# Substitutions in a minibinder against a Streptomyces carrier domain

The binder covers a mostly helical surface of a carrier domain-containing protein from Streptomyces. Leucine, alanine and phenylalanine side chains make this patch largely hydrophobic, although it also includes a glycine-histidine-serine stretch and some charged residues.

Target sequence: MTFVPELEAPPMTVAEMTEVWTSAFGTAHLGAHDDFFDCGGHSLTAARISQQIEVLTGVRLPALAVFDNPTPAGLTQVVNRTLQHTAGRS

Starting minibinder, 67 residues: NNLSDKEVRERLEELIKVASPELKIGLKILKAWFESVKKKGDKKKMKRVKKDLKGLSKMVEAELANQ

Predicted starting complex, target first:
């Protein structure tokens, strides 16, 4: 039986990220694979998403990462990779 | 659509000088994205940069007209 250290942050789920995007776009329905640009996203939308990710996870993700990973599923992978990298700090 | 890379940069810098603090945030992010997309040569994303610039330019102009 292997214990996971209590200091590791839990991964962000795609569902949680989709809710972040829903709030930032002000729409009722977004899917995990909806494209940021097709939903009408722009640089202010990316800033709101980045801000909410930091609030929820502590990850300071540059807003440009949203443009490079333009779906909730893709952006979730970036955030979780970053969380895994910072887990050994605390 | 007809703007050169130099004209896009100049327009962004002009808008940043006059925009409200909130629109400045969006314009600075757009400028950073423009430089990244230009460096990679991604023509599809450059078209998106120019579309976003048009939208933000309209927002800045609307704020100035309300003064």
């Amino acid at each position: 039986m292997t214990f996971v250290p209590e200091l590791e942050a839990p991964p962000m789920t795609v569902a949680e990220m989709t809710e972040v995007w829903t709030s930032a776009f002000g729409t009722a329905h977004l899917g995990a694979h909806d494209d940021f640009f097709d939903c009408g996203g722009h640089s202010l939308t990316a800033a709101r998403i980045s801000q909410q990710i930091e609030v929820l996870t502590g990850v300071r993700l540059p807003a440009l990462a949203v443009f490079d990973n333009p779906t909730p599923a893709g952006l979730t992978q970036v955030v979780n990779r970053t969380l895994q990298h910072t887990a050994g700090r605390s | 659509n007809n703007l050169s890379d130099k004209e896009v940069r100049e327009r962004l810098e002009e808008l940043i000088k006059v925009a409200s603090p909130e629109l400045k945030i969006g314009l600075k992010i757009l400028k950073a994205w423009f430089e990244s997309v230009k460096k990679k040569g991604d023509k599809k994303k450059m078209k998106r940069v120019k579309k976003d610039l048009k939208g933000l330019s309209k927002m800045v102009e609307a704020e100035l007209a309300n003064q």

All structures and outcomes here are computed predictions, and none has been checked by experiment. Each variant is compared with the parent sequence, the best design so far, and its substitutions are carried forward only if it does better. Residues belong to the binder unless identified as the target's.

## Leucine in place of Trp33, lysine in place of Arg48

Trp33, on helix 2, rests against target Phe37, Leu64 and Phe67. Binder Arg48, on helix 3, touches target Phe37 and forms a salt bridge with target Asp38. Relative to the parent sequence, predicted affinity is lowered. The variant has no reliable placement on the target. Reduced packing around target Phe37 may be responsible, but the substitutions cannot be separated.

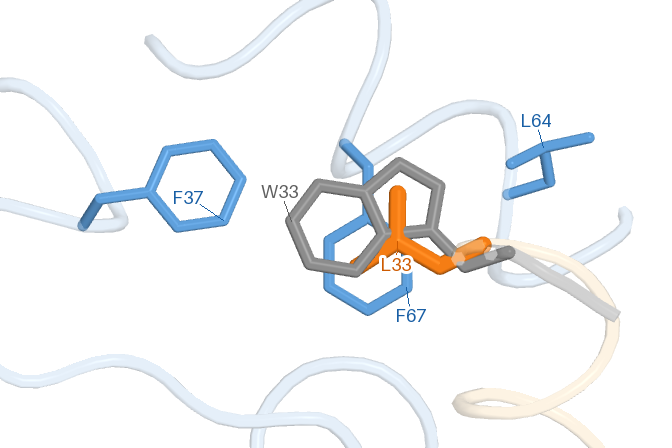
Leucine in place of Trp33 near target Phe37, Leu64 and Phe67, with the old side chain gray, the new one orange and target residues blue. In every panel, a dashed line is a polar contact in that particular model; the text counts only contacts that most of the models share.

## Tyrosine in place of Leu27, threonine in place of Asp52

Leu27, on helix 2, grazes target Ser43. Asp52, on helix 3, hydrogen-bonds to that serine's backbone and lies against target His42. With these substitutions, the modelled complex seems more loosely bound. Its geometry is uncertain, though threonine may be a poor replacement for a carboxylate that accepts a backbone hydrogen bond.

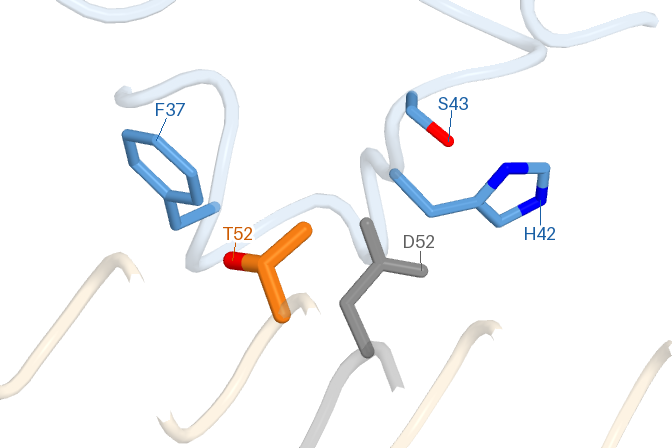
Threonine in place of Asp52, with target Phe37, His42 and Ser43.

## Arginine in place of Ser36, methionine in place of Lys45

Ser36, on helix 2, makes no lasting target contact, while Lys45, on helix 3, pairs with target Asp68. Of parent and variant, the better predicted binder is the variant, which becomes the parent sequence. Arg36 takes over the salt bridge and also lies against target Leu64, while Met45 only brushes target Phe37. Arginine plausibly helps by combining charge pairing with packing, although neither substitution is tested alone.

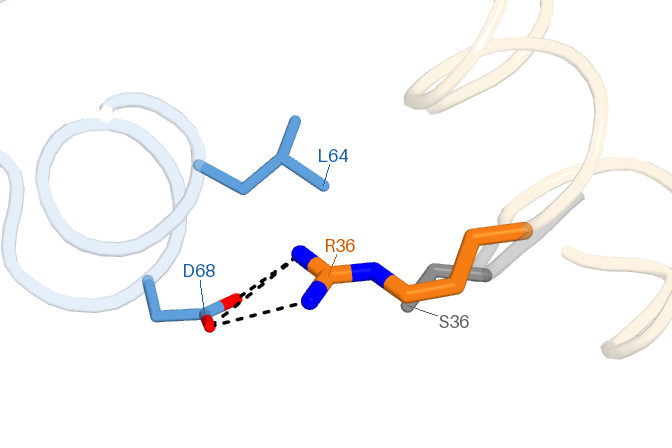
Arginine in place of Ser36, with target Leu64 and Asp68.

## Phenylalanine in place of Glu22, leucine in place of Asp52

Glu22, on helix 2, touches target Leu44 and pairs with target Arg48, while Asp52 holds the backbone of target Ser43. When introduced together, these substitutions are predicted to impair binding.

Phe22 keeps the packing without the salt bridge, and Leu52 moves to target Phe37 and Phe67. Ile25 gains contact with target Leu44 and Trp33 hydrogen-bonds to target Asp68, but Ile29 leaves target Ala47. The new contacts apparently do not make up for the lost polar ones.

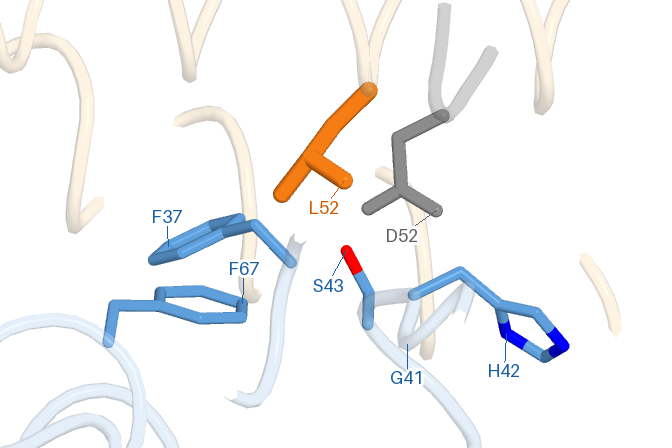
Leucine in place of Asp52, with target Phe37, Gly41, His42, Ser43 and Phe67.

## Lysine in place of Leu30, leucine in place of Arg36

Consider replacing both Leu30, which skims target Ser43 from helix 2, and Arg36, which engages target Leu64 and Asp68. Computed affinity falls far below the parent's, and no dependable bound structure emerges. Leucine cannot keep the salt bridge, but either substitution could account for the drop.

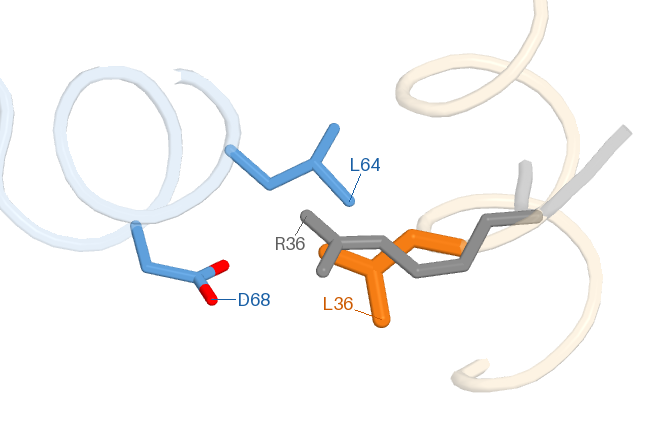
Leucine in place of Arg36, with target Leu64 and Asp68.

## Valine in place of Ile25, phenylalanine in place of Leu30

Ile25, on helix 2, only brushes target Ala47, as Leu30 does target Ser43. With this pair, the predicted complex seems much more loosely bound. The binder's position is unresolved, and such faint original contacts do not explain so large a loss.

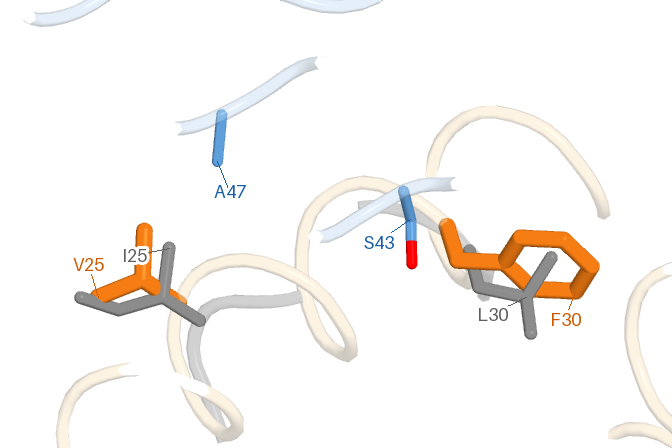
Valine in place of Ile25 and phenylalanine in place of Leu30, with target Ser43 and Ala47.

## Leucine in place of Asp52

Asp52, the partner of target His42 and Ser43, now changes alone. Of the two sequences, the parent is by far the better predicted binder. The variant finds no convincing pose, suggesting that aspartate's hydrogen bond, which leucine's side chain cannot make, helps position the binder. Why the loss is milder alongside Phe22 is unclear.

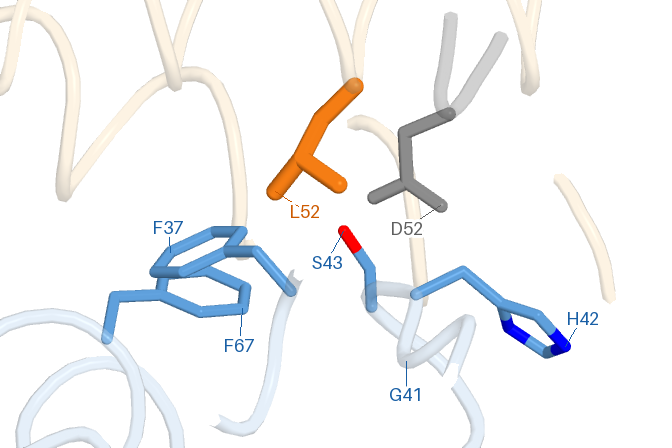
Leucine in place of Asp52, with target Phe37, Gly41, His42, Ser43 and Phe67.

## Phenylalanine in place of Trp33

Trp33 covers target Phe37, Leu64 and Phe67. Introduced here, phenylalanine impairs predicted binding. It reaches the same residues, so the contacts offer no clear explanation, though the larger indole may fill this patch better in the present parent.

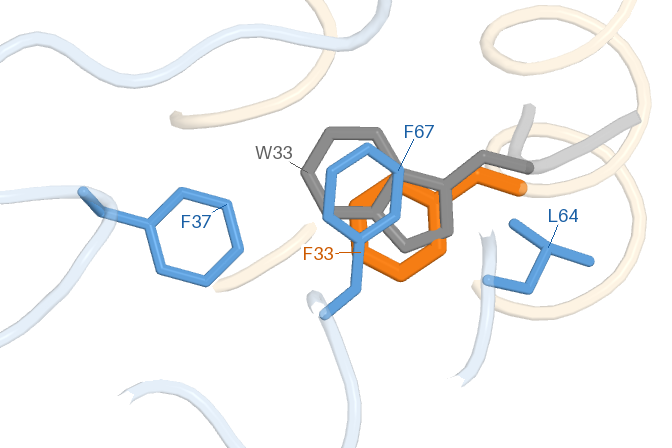
Phenylalanine in place of Trp33, with target Phe37, Leu64 and Phe67.

## Tyrosine in place of Gly26

Consider tyrosine at this helix 2 position, where the glycine backbone hydrogen-bonds to target Ser43. Relative to the parent, expected affinity is lowered. Tyr26 lies against target Leu44 and Ala47, and Ala32 meets target Leu64, but Glu22 loses target Leu44 and Arg48. The bulky ring may push this end of the helix away.

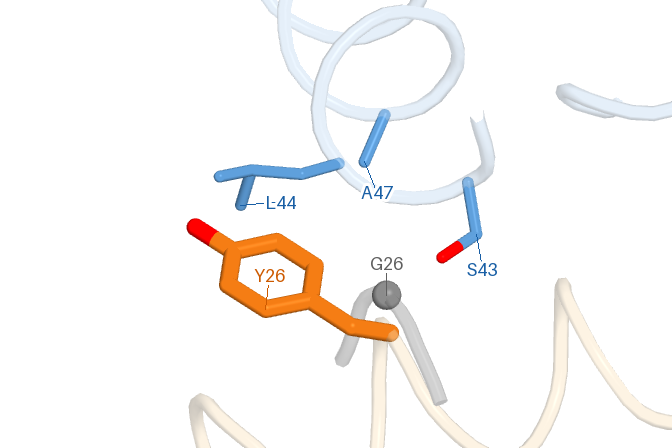
Tyrosine in place of Gly26, with target Ser43, Leu44 and Ala47.

## Phenylalanine in place of Trp33, lysine in place of Arg36

Trp33 sits on target Phe37, Leu64 and Phe67, and Arg36 spans target Leu64 and Asp68. With both replaced, the modelled complex seems less tightly bound. Phe33 keeps its partners, Lys36 keeps only the salt bridge, and binder Arg48 gains a hydrogen bond to the backbone of target Phe37. Phe33 alone is already unfavorable, so lysine's share is unknown.

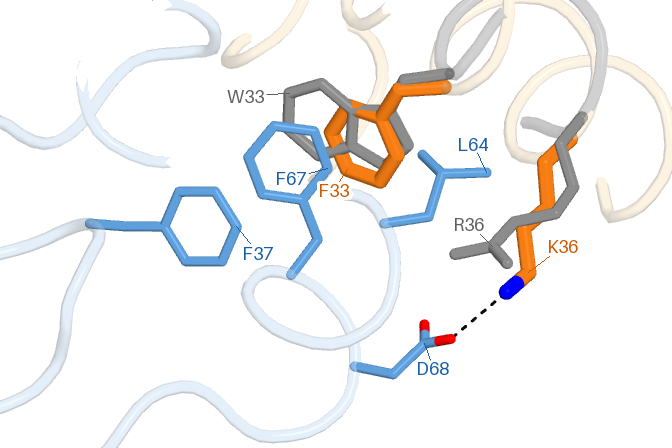
Phenylalanine in place of Trp33 and lysine in place of Arg36, with target Phe37, Leu64, Phe67 and Asp68.

## Lysine in place of Leu30

Leu30 makes only glancing contact with target Ser43. Between parent and variant, the parent is predicted to bind far better. No trustworthy pose remains. Leucine may support the binder's own helix packing, a role poorly suited to a charged side chain. This substitution could suffice to explain the earlier loss alongside Leu36.

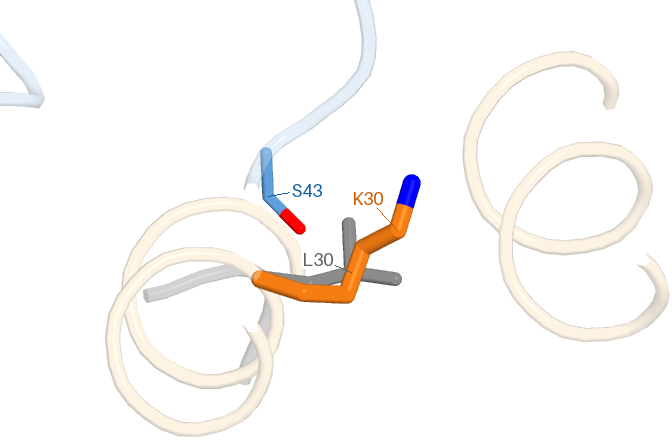
Lysine in place of Leu30, with target Ser43.

## Tyrosine in place of Leu30, proline in place of Asp52

Leu30 grazes target Ser43, and Asp52 engages target His42 and Ser43. Introduced together, these substitutions severely impair computed binding, and the arrangement of the complex is uncertain. Proline removes the carboxylate and may distort helix 3, while tyrosine may fit poorly in leucine's space.

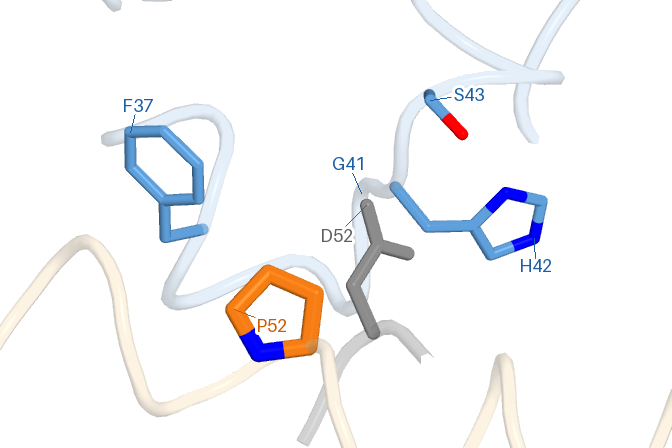
Proline in place of Asp52, with target Phe37, Gly41, His42 and Ser43.

## Alanine in place of Gly26

Consider adding just a methyl group to Gly26, whose backbone bonds to target Ser43. Predicted affinity is greatly raised, and Ala26 joins the parent sequence. The hydrogen bond is no longer seen, but Ala26, Leu23 and Met59 now gather around target Leu44, and Ala32 meets target Leu64. Alanine probably steadies the helix and fills a gap too small for tyrosine.

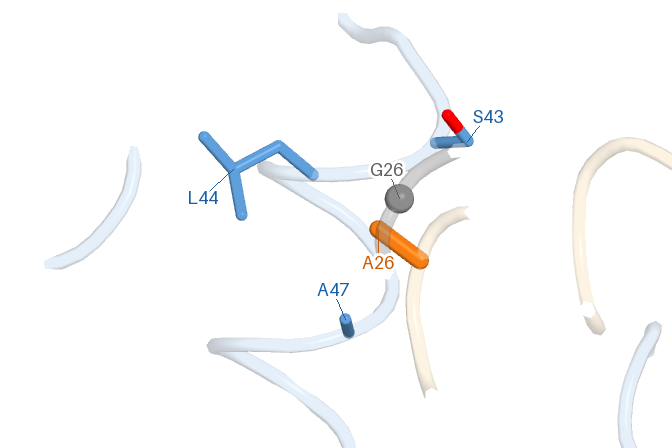
Alanine in place of Gly26, with target Ser43, Leu44 and Ala47.

## Alanine in place of Ile25

In the new parent, Ile25 rests on target Ala47 and Gln51. With alanine, the modelled complex seems about as tightly bound, so Ile25 stays. Ala25 scarcely reaches target Ala47, which suggests that this packing contributes little.

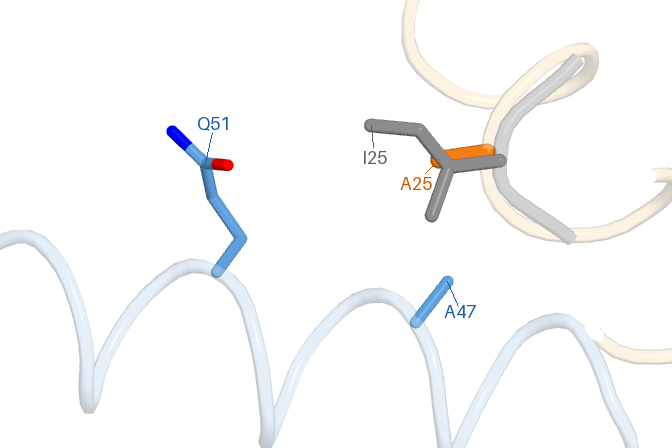
Alanine in place of Ile25, with target Ala47 and Gln51.

## Leucine in place of Trp33, aspartate in place of Arg36

Trp33 contacts target Phe37, Leu64 and Phe67, and Arg36 contacts target Leu64 and Asp68. Of parent and variant, neither is clearly the better predicted binder, and the parent is retained.

Leu33 keeps target Leu64 and Phe67, while Met45 settles against target Phe37, perhaps compensating for the missing ring. Asp36 touches target Leu64 without a salt bridge. Tryptophan and that charge pair thus appear dispensable here, possibly because the packing around Ala26 secures the interface.

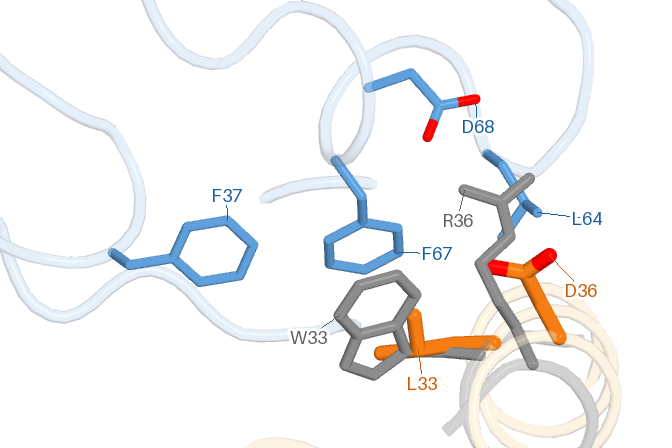
Leucine in place of Trp33 and aspartate in place of Arg36, with target Phe37, Leu64, Phe67 and Asp68.

## Histidine in place of Leu56

Leu56, on helix 3, lightly touches target Ser43 and Leu44. When introduced, histidine is predicted to impair binding sharply. His56 contacts target Leu44, and both it and the Ala26 backbone hydrogen-bond to target Ser43, while Asp52 loses a hydrogen bond to that serine. The polar ring may displace a more valuable interaction than those it creates.

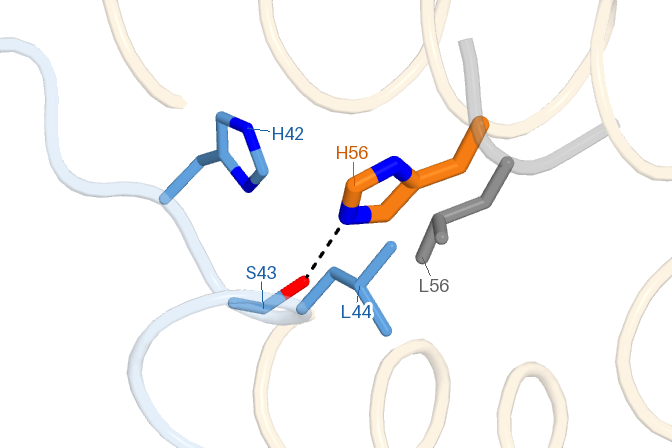
Histidine in place of Leu56, with target His42, Ser43 and Leu44.

## Methionine in place of Ile29

Consider methionine at the center of the helix 2 face, where Ile29 touches target Ser43, Ala46, Ala47, Ala63 and Phe67. Predicted affinity is essentially unchanged, and Ile29 stays. Met29 retains only target Ala46 and Ala47. However, Met45 now lies against target Phe37 and binder Arg48 bonds to that residue's backbone, which may offset the loss.

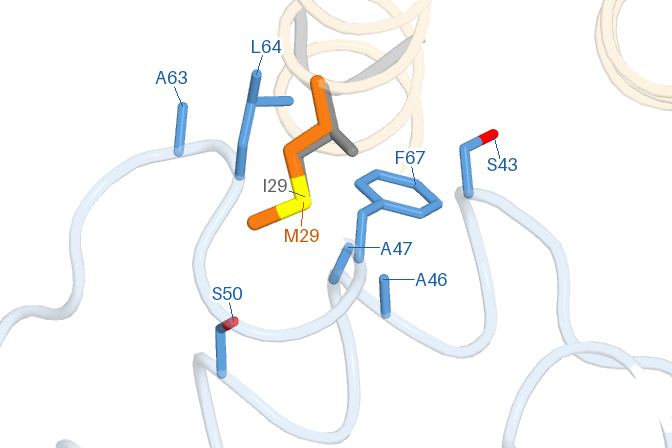
Methionine in place of Ile29, with target Ser43, Ala46, Ala47, Ser50, Ala63, Leu64 and Phe67.

## Threonine in place of Leu30, valine in place of Arg48

Leu30 skims target Ser43, while binder Arg48 lies on target Phe37 and bonds to the backbone of target Gly41. With these substitutions, the computed complex seems far more loosely bound. Thr30 hydrogen-bonds to target Ser43, Val48 keeps only the packing, and Ala32 leaves target Leu64. The result fits a structural role for Leu30, though valine may also contribute.

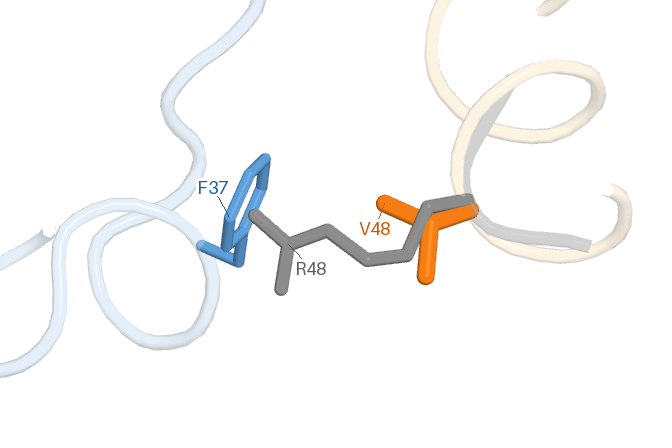
Valine in place of binder Arg48 beside target Phe37, with the old binder laid onto the new pose.

## The resulting design

The best design carries alanine in place of Gly26, arginine in place of Ser36 and methionine in place of Lys45. It is predicted to bind far better than the starting design, with a confidently modelled interface.

Final sequence: NNLSDKEVRERLEELIKVASPELKIALKILKAWFERVKKKGDKKMMKRVKKDLKGLSKMVEAELANQ

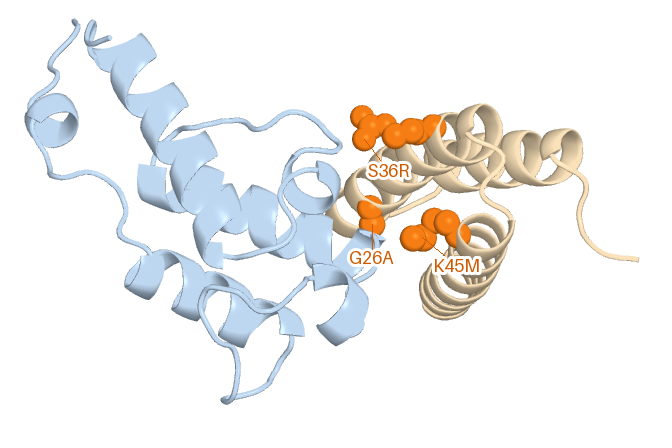
The final complex, with the target pale blue, the binder pale orange and side chains that differ from the start as orange spheres.

## What this target wants from a binder

The predictions favor a close-fitting hydrophobic face on helix 2. The clearest gain comes from a small side chain, alanine, at position 26, which meets target Leu44 together with Leu23 and Met59. Ile29, Ala32 and Trp33 cover the rest of the nonpolar patch. Tryptophan is preferred to phenylalanine at 33, although with Ala26 present, leucine is tolerated alongside Asp36. Methionine at 29 and alanine at 25 are also tolerated.

Among polar contacts, the predictions most clearly favor aspartate at 52, bonded to target Ser43. Glu22 and Arg36 complement target Arg48 and Asp68, though the latter pairing appears optional. Binder Arg48 is reasonable to keep against target Phe37 and Gly41, but its contribution is never isolated.

The changes to avoid are a bulky ring at 26, loss of the carboxylate at 52, histidine at 56 and replacement of Leu30. The leucines at 30 and 56 hardly touch the target, yet every variant lacking either is predicted to bind far more weakly.